Side chain swaps in a minibinder for an archaeal ferredoxin subunit

A tryptophan sits on a short helix of this target, next to a proline-rich loop, and offers its broad ring to a 63-residue helical minibinder. The target is the ferredoxin subunit of nitrite reductase and ring-hydroxylating dioxygenase from Nitrososphaerota. All structures and outcomes here are computed predictions, untested by experiment.

The target sequence: MKEEASVQGKSVEVARMQEIPAGKIKHVEVDGKEIAVANIDGKYYAFDDRCGHSSARLSMGTINGNVVTCPFHGAQFDCTTGRKVRDANTVAPPTDGLPDVWKKNVEYAYNILSYIKTYDQKTYGVTVEGDRIKVSLLPAAVSR

The starting binder: QRNLSYFEFADLLEISLRTIYDMRKAGASDSDMRAFADMILEELKDVKQYDEIRAFLEWLLNQ

Modelled complex:
């Protein structure tokens, strides 16, 4: 009766259960938002697919337990809460042997990454109706 | 066809270098490192800078 707080619950079907096996993450796009949906031991969780440190896709990363690891810089987030559990690795590797054509790119990126703060991932509510996985377009209770 | 921004391109090179460097230090096999490179290339197969990224990854794998 009362779909409250979220005055209007907008749930969108994003996948069927068989599309996301246990331990896997699927990238979906809903209303222009890039969202990752992870299956952790038969329960589904949704969070922003772009890494909270850089623009890498977390759906290309790996899951161990409740934790997704960003494939690019190793930042780790709890899939169930979106909370950062490990900062991205910003210690630069040695560039001394790197060809000059690429050295400036690597040094530029490394310098910028040393100033970027890793933020928690925004999460989204997930419901399962039958074998249909639906994501709420409203933020999880974290802020609203 | 996608065009990576300057930062996106630079970031990709940095992470590829760091990842391969760390894998070698941990004793990863050549096939594991090539699998990483293949993953990167598959994600970027429609990117304007694809050929340069592939050349960079091949350089890394041959060190």
């Amino acid at each position: 009766m009362k779909e409250e707080a979220s005055v209007q619950g907008k749930s969108v079907e994003v996948a069927r259960m068989q599309e996301i096996p246990a331990g896997k993450i699927k990238h979906v796009e809903v209303d222009g938002k890039e969202i990752a949906v992870a299956n952790i031991d038969g329960k589904y969780y949704a969070f922003d697919d772009r890494c909270g440190h850089s623009s890498a896709r977390l759906s290309m990363g790996t899951i161990n337990g409740n934790v997704v690891t960003c494939p690019f810089h190793g930042a780790q987030f709890d899939c169930t809460t979106g909370r950062k559990v490990r900062d991205a690795n910003t210690v630069a590797p040695p560039t001394d042997g790197l060809p000059d054509v690429w050295k400036k790119n690597v040094e530029y990126a490394y310098n910028i990454l040393s100033y970027i703060k890793t933020y928690d991932q925004k999460t989204y509510g997930v419901t399962v109706e039958g074998d249909r996985i639906k994501v709420s377009l409203l933020p999880a209770a974290v802020s609203r | 066809q996608r065009n990576l921004s300057y930062f996106e391109f630079a970031d990709l090179l940095e992470i590829s270098l760091r990842t391969i460097y760390d894998m070698r230090k941990a004793g990863a096999s050549d096939s594991d490192m090539r699998a990483f490179a293949d993953m990167i290339l598959e994600e970027l197969k429609d990117v304007k800078q694809y050929d340069e990224i592939r050349a960079f990854l091949e350089w890394l794998l041959n060190q």

Each mutant is made from, and compared with, the best design so far, called the parent sequence.

The binder's R18, on helix 1, hydrogen-bonds to the backbone of target V91 and rests against P93. Is R18→Y something I'd regret ordering? Probably, as predicted binding gets far worse, with no reliable placement on the target. A stiff ring may fit poorly along this loop.

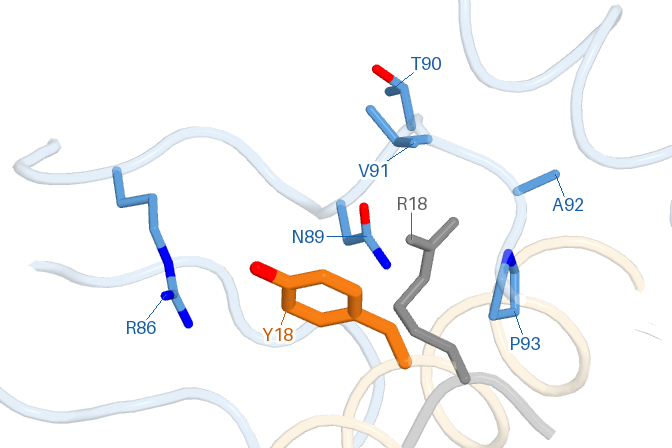
R18→Y near target V91, A92 and P93, with the old side chain gray, the new one orange and target residues blue. Only one of the repeated predictions is pictured each time, with dashes for its possible hydrogen bonds; some don't hold up in repeat predictions, and the text doesn't count them.

On binder helix 3, F56 lies against target L98 and W102. Does the F56→I mutant bind less well than the parent sequence? Yes, far less well in the prediction, and its position becomes uncertain. Isoleucine probably cannot cover the tryptophan as a flat ring does.

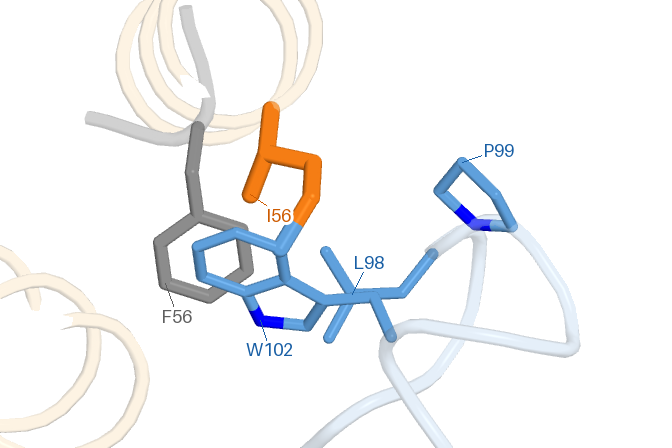
F56→I beside target L98, P99 and W102.

The binder's I15 touches target F72 and H73, while its Y21 meets target P94. Is binding preserved with I15→L and Y21→E together? No, it is predicted to fall sharply, and no convincing complex forms. Trading a ring on proline for a charge is a plausible cause, but the swaps cannot be separated.

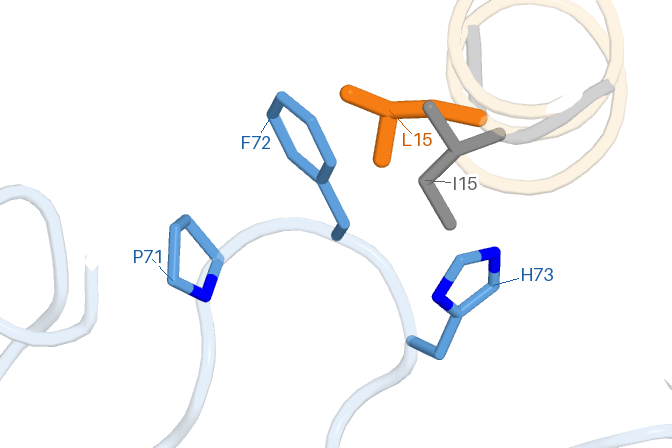
I15→L, laid onto the parent's pose, near target P71, F72 and H73.

Back at the binder arginine facing target V91 and P93, would R18→M be a gain or a loss? Neither one, as modelled, and the parent sequence stays. Methionine gives up the hydrogen bond but touches both residues, suggesting that a long, flexible chain matters more here than the charged tip.

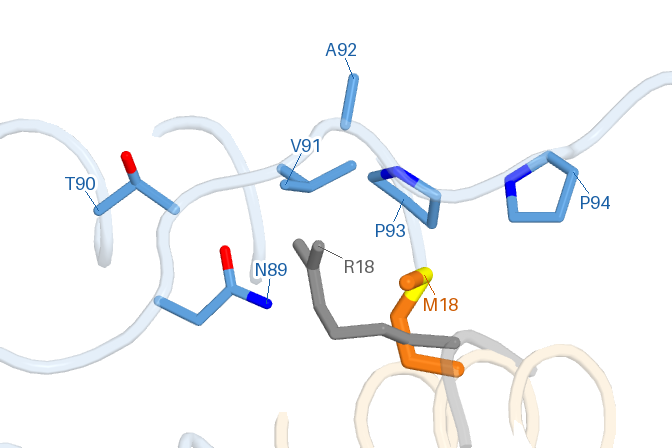
R18→M along the target loop from N89 to P94.

R18→L offers that same loop another nonpolar side chain. Does this mutant bind more tightly or more loosely? Much more loosely, the prediction says, with no dependable binding position. Shorter and branched, leucine may lack methionine's reach.

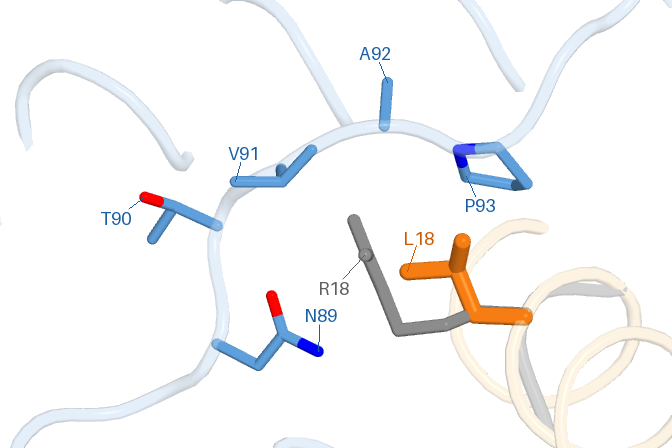
R18→L, laid onto the parent's pose, beside target V91, A92 and P93.

The binder's A10 nestles against target N105, Y108 and A109. How does A10→L, paired with R18→K at the loop contact, stack up against the parent sequence? Far behind on predicted binding, without a settled interface. Leucine may crowd the target helix, or lysine may be a poor substitute for arginine; neither swap is tested alone.

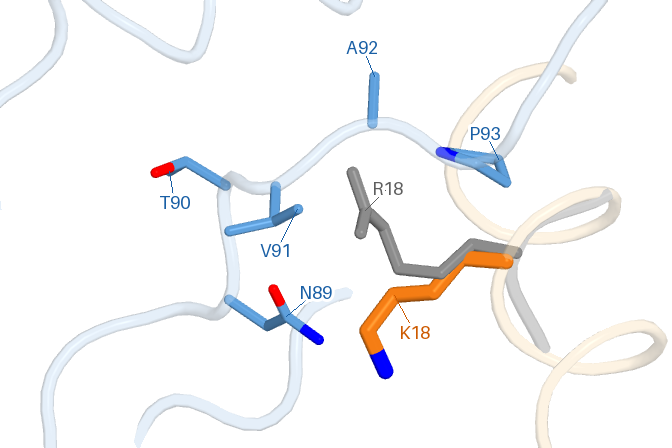
R18→K, laid onto the parent's pose, along target N89 to P93.

Binder F7 contacts target Y108, I112 and L113, and binder F56 covers L98 and W102. Would I regret ordering F7→H with F56→K? Probably, since computed binding is far worse and the binder cannot be placed with confidence. Both swaps put polar groups on greasy surfaces, so either could be responsible.

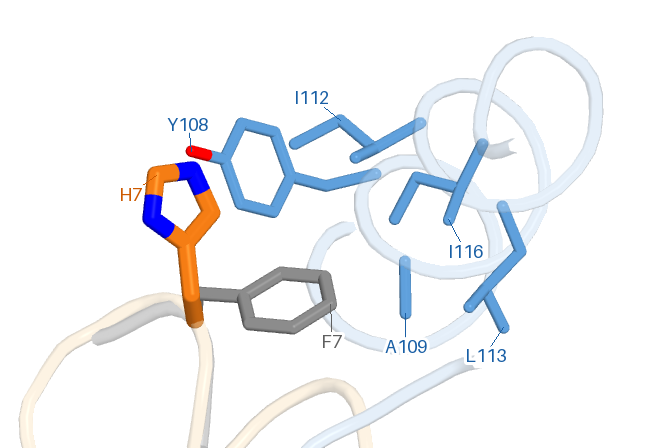
F7→H, laid onto the parent's pose, facing target Y108, I112 and L113.

L13→G removes a binder side chain that leans on target W102 and N105. Does this mutant bind less well than the parent sequence? No, it is predicted to bind better, and it becomes the new parent.

Glycine only grazes W102 and V106, but its neighbours rearrange. Binder F9 moves from target N105 to W102, binder Y6 adds packing against N105, and binder L17 reaches T95. Meanwhile, binder A10 loses target A109, and binder E52 loses its hydrogen bond to W102. Glycine usually destabilizes a helix, so the extra room around the tryptophan may outweigh that cost.

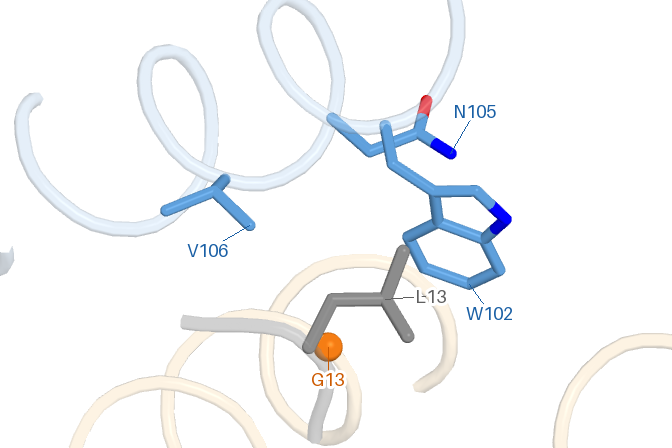
L13→G opposite target W102, N105 and V106.

On binder helix 2, M39 touches target M60. Is binding preserved with M39→T? No, it is greatly reduced in the prediction, leaving no trustworthy arrangement of the pair. Threonine is short and less suited to helices, so it may weaken both the contact and the binder's fold.

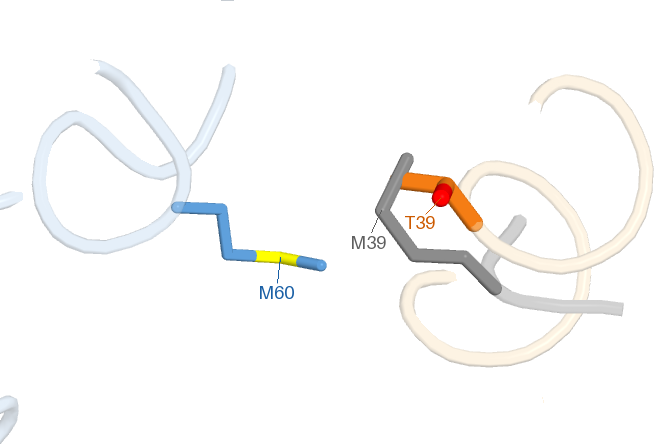
M39→T next to target M60.

In the current parent, binder E14 hydrogen-bonds to target H73 and touches P93 and V106. Would E14→A be a gain or a loss? A predicted gain, and the swap is carried forward. Alanine sits against target Y110, while binder Y21 picks up P93 and binder L17 lets go of T95. Burying a carboxylate in this largely nonpolar spot may cost more than its hydrogen bond repays.

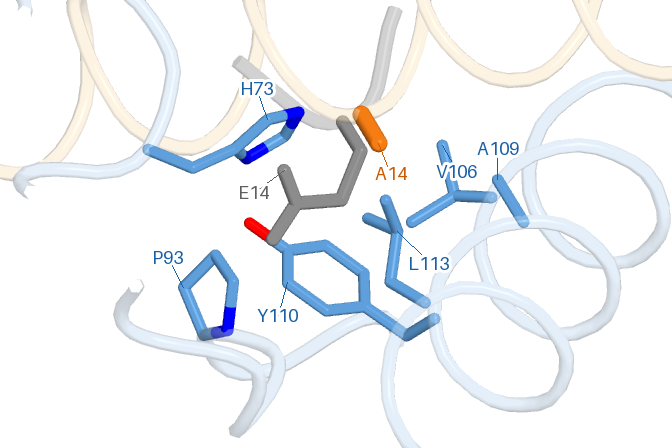
E14→A among target H73, P93, V106 and Y110.

I15→A trims the binder side chain lying on target F72 and H73. Is the grip tighter or looser? Neither, as predicted binding is about the same, and the parent sequence stands. Alanine keeps F72, which may be enough, but drops H73. Elsewhere, binder F7 loses target A109, and binder R2 nears the like-charged target R50.

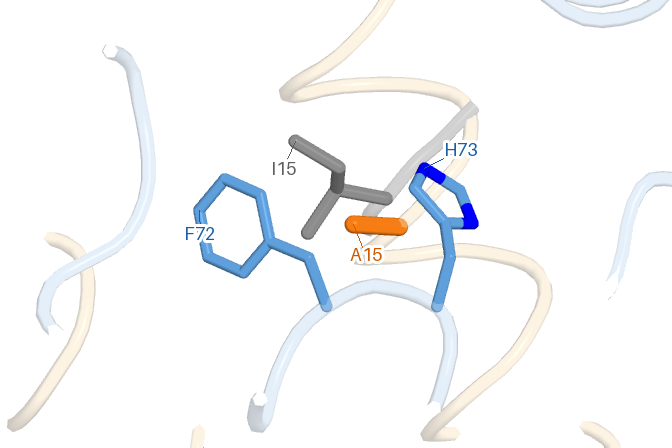
I15→A beside target F72 and H73.

The parent's F7 spans target Y108, A109, I112, L113 and I116, and its L17 fits among target P93, L98 and V106. How does F7→M with L17→M stack up? Far behind in the prediction, with no clear docking position. Losing the ring or reshaping the leucine contact could each spoil the fit, and this mutant cannot tell us which.

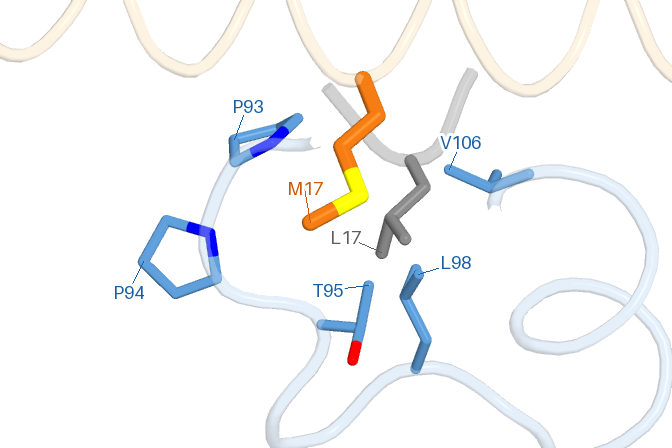
L17→M among target P93, L98 and V106.

L44, on binder helix 2, has no consistent contact with the target. Is L44→Y an order I'd regret? Not really; predicted binding is essentially unchanged, and the parent sequence stays. Tyrosine just brushes target S55 and F72, apparently too lightly to matter.

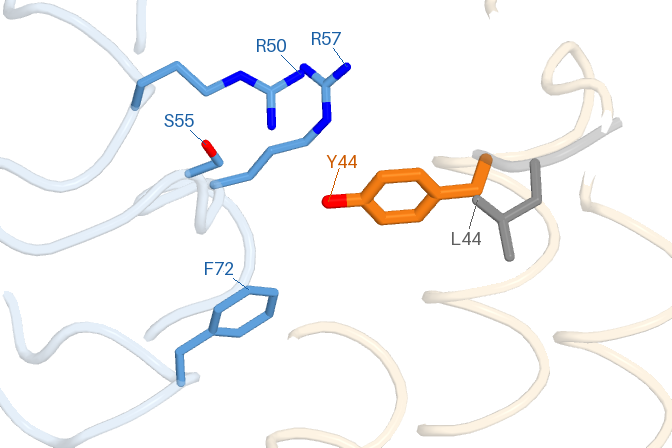
L44→Y near target R50, S55, R57 and F72.

F7→Y adds a hydroxyl to the binder ring lying along the target from Y108 to I116. Does this mutant bind less well? No, about as well in the model, though it is not kept. Tyrosine holds Y108, A109 and I112 while losing L113 and I116, so a ring on the main part of the patch seems sufficient.

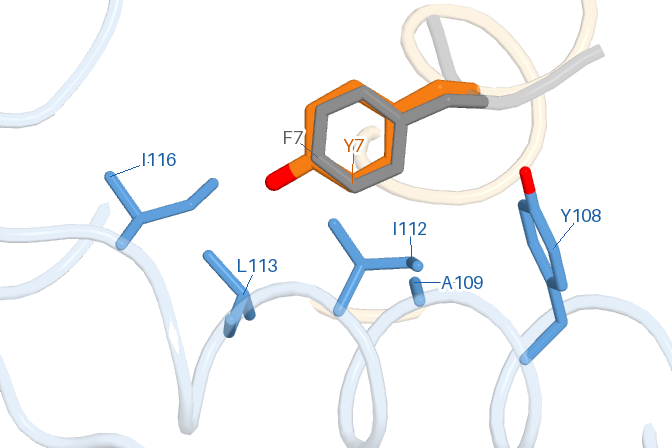
F7→Y with target Y108, A109, I112, L113 and I116.

W59, on binder helix 3, rests on target L98 and P99. Is binding preserved with W59→F? Yes, it is predicted to be essentially preserved, and the parent sequence is unchanged. Phenylalanine touches the same residues, suggesting that the smaller ring covers what is needed.

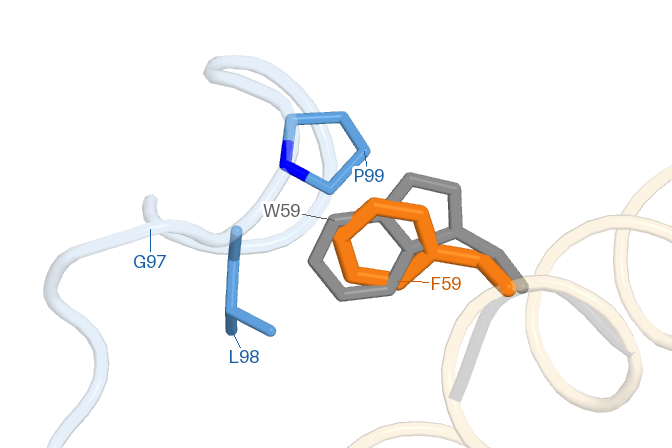
W59→F beside target G97, L98 and P99.

The parent still has I15 on target F72 and H73, and L44 without a steady partner. Would I15→A and L44→Y together be a gain or a loss? A gain in predicted binding, making this the parent sequence.

Binder A15 keeps target F72, and binder Y44 now settles against both F72 and M60. Binder E8 gains a salt bridge to target R50 and contact with S55. On the other side of the ledger, binder M39 loses M60, binder F7 loses A109, and binder R2 approaches the positive target R57. Each swap alone is neutral on the same parent, so the benefit belongs to the pair. Perhaps shrinking one side chain clears room for the other's ring.

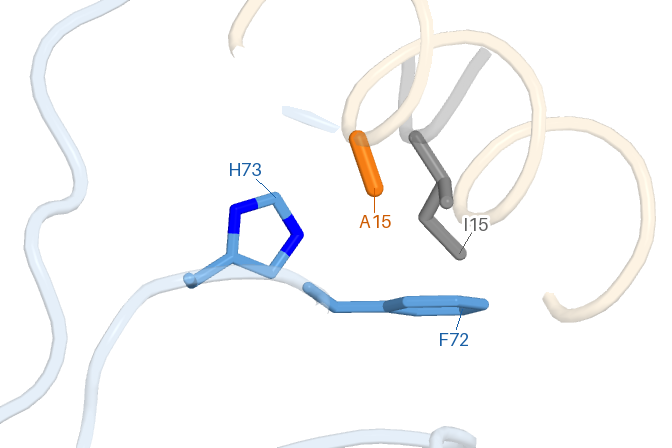
I15→A in the double mutant, with target F72 and H73.

Binder Y6 hydrogen-bonds to target N105 and lies against both it and Y108. How does Y6→K stack up against the parent sequence? Roughly level in predicted binding, so tyrosine stays. Lysine keeps only Y108, while binder A10 regains target A109. The hydrogen bond appears dispensable.

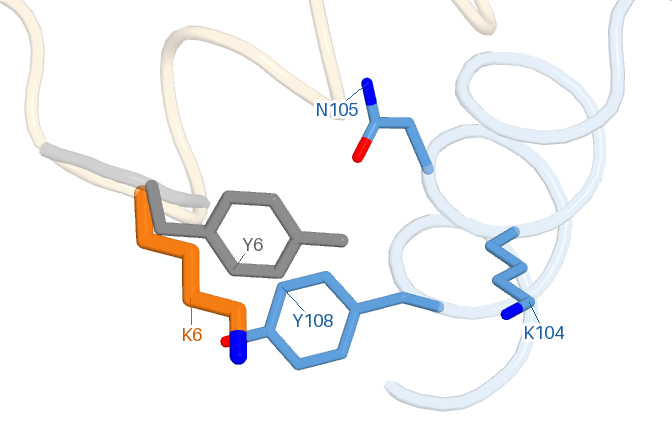
Y6→K near target K104, N105 and Y108.

The best design overall carries L13→G, E14→A, I15→A and L44→Y. It is predicted to bind far better than the start, with a confidently modelled interface.

Its sequence: QRNLSYFEFADLGAASLRTIYDMRKAGASDSDMRAFADMILEEYKDVKQYDEIRAFLEWLLNQ

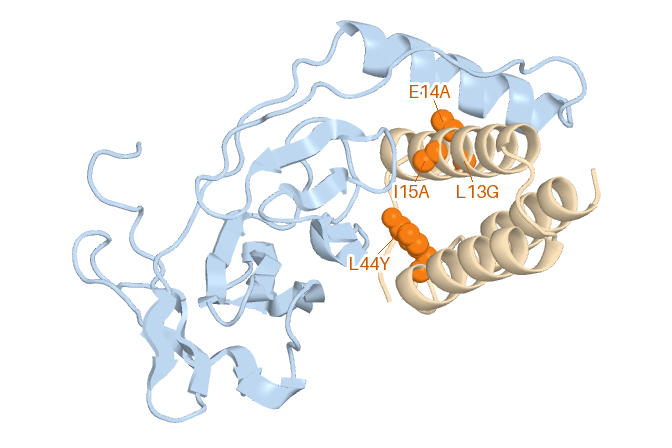
The final complex, with the target pale blue, the binder pale orange and side chains that differ from the start as orange spheres.

For this target, the predictions favor a broad nonpolar face. Binder F7 covers target Y108, I112 and L113, binder F9 and F56 meet W102, and binder L17, Y21 and W59 follow the proline-rich loop. Position 7 accepts phenylalanine or tyrosine, position 59 tryptophan or phenylalanine, and position 6 tyrosine or lysine. Position 18 does best with the long chain of arginine or methionine. Polar contacts complete the modelled interface, though no swap tests them: binder D11 hydrogen-bonds to target S54, S55 and H73, and binder E8 and E43 pair with target R50 and R57, respectively.

The predictions also favor small residues at binder positions 13 and 14, and alanine at 15 when tyrosine at 44 can reach target F72 and M60. They argue against tyrosine or leucine at 18, isoleucine at 56 and threonine at 39. More tentatively, since these swaps appear only in pairs, they suggest caution with bulk at 10, methionine at 7 or 17, histidine at 7, and charge at 21 or 56.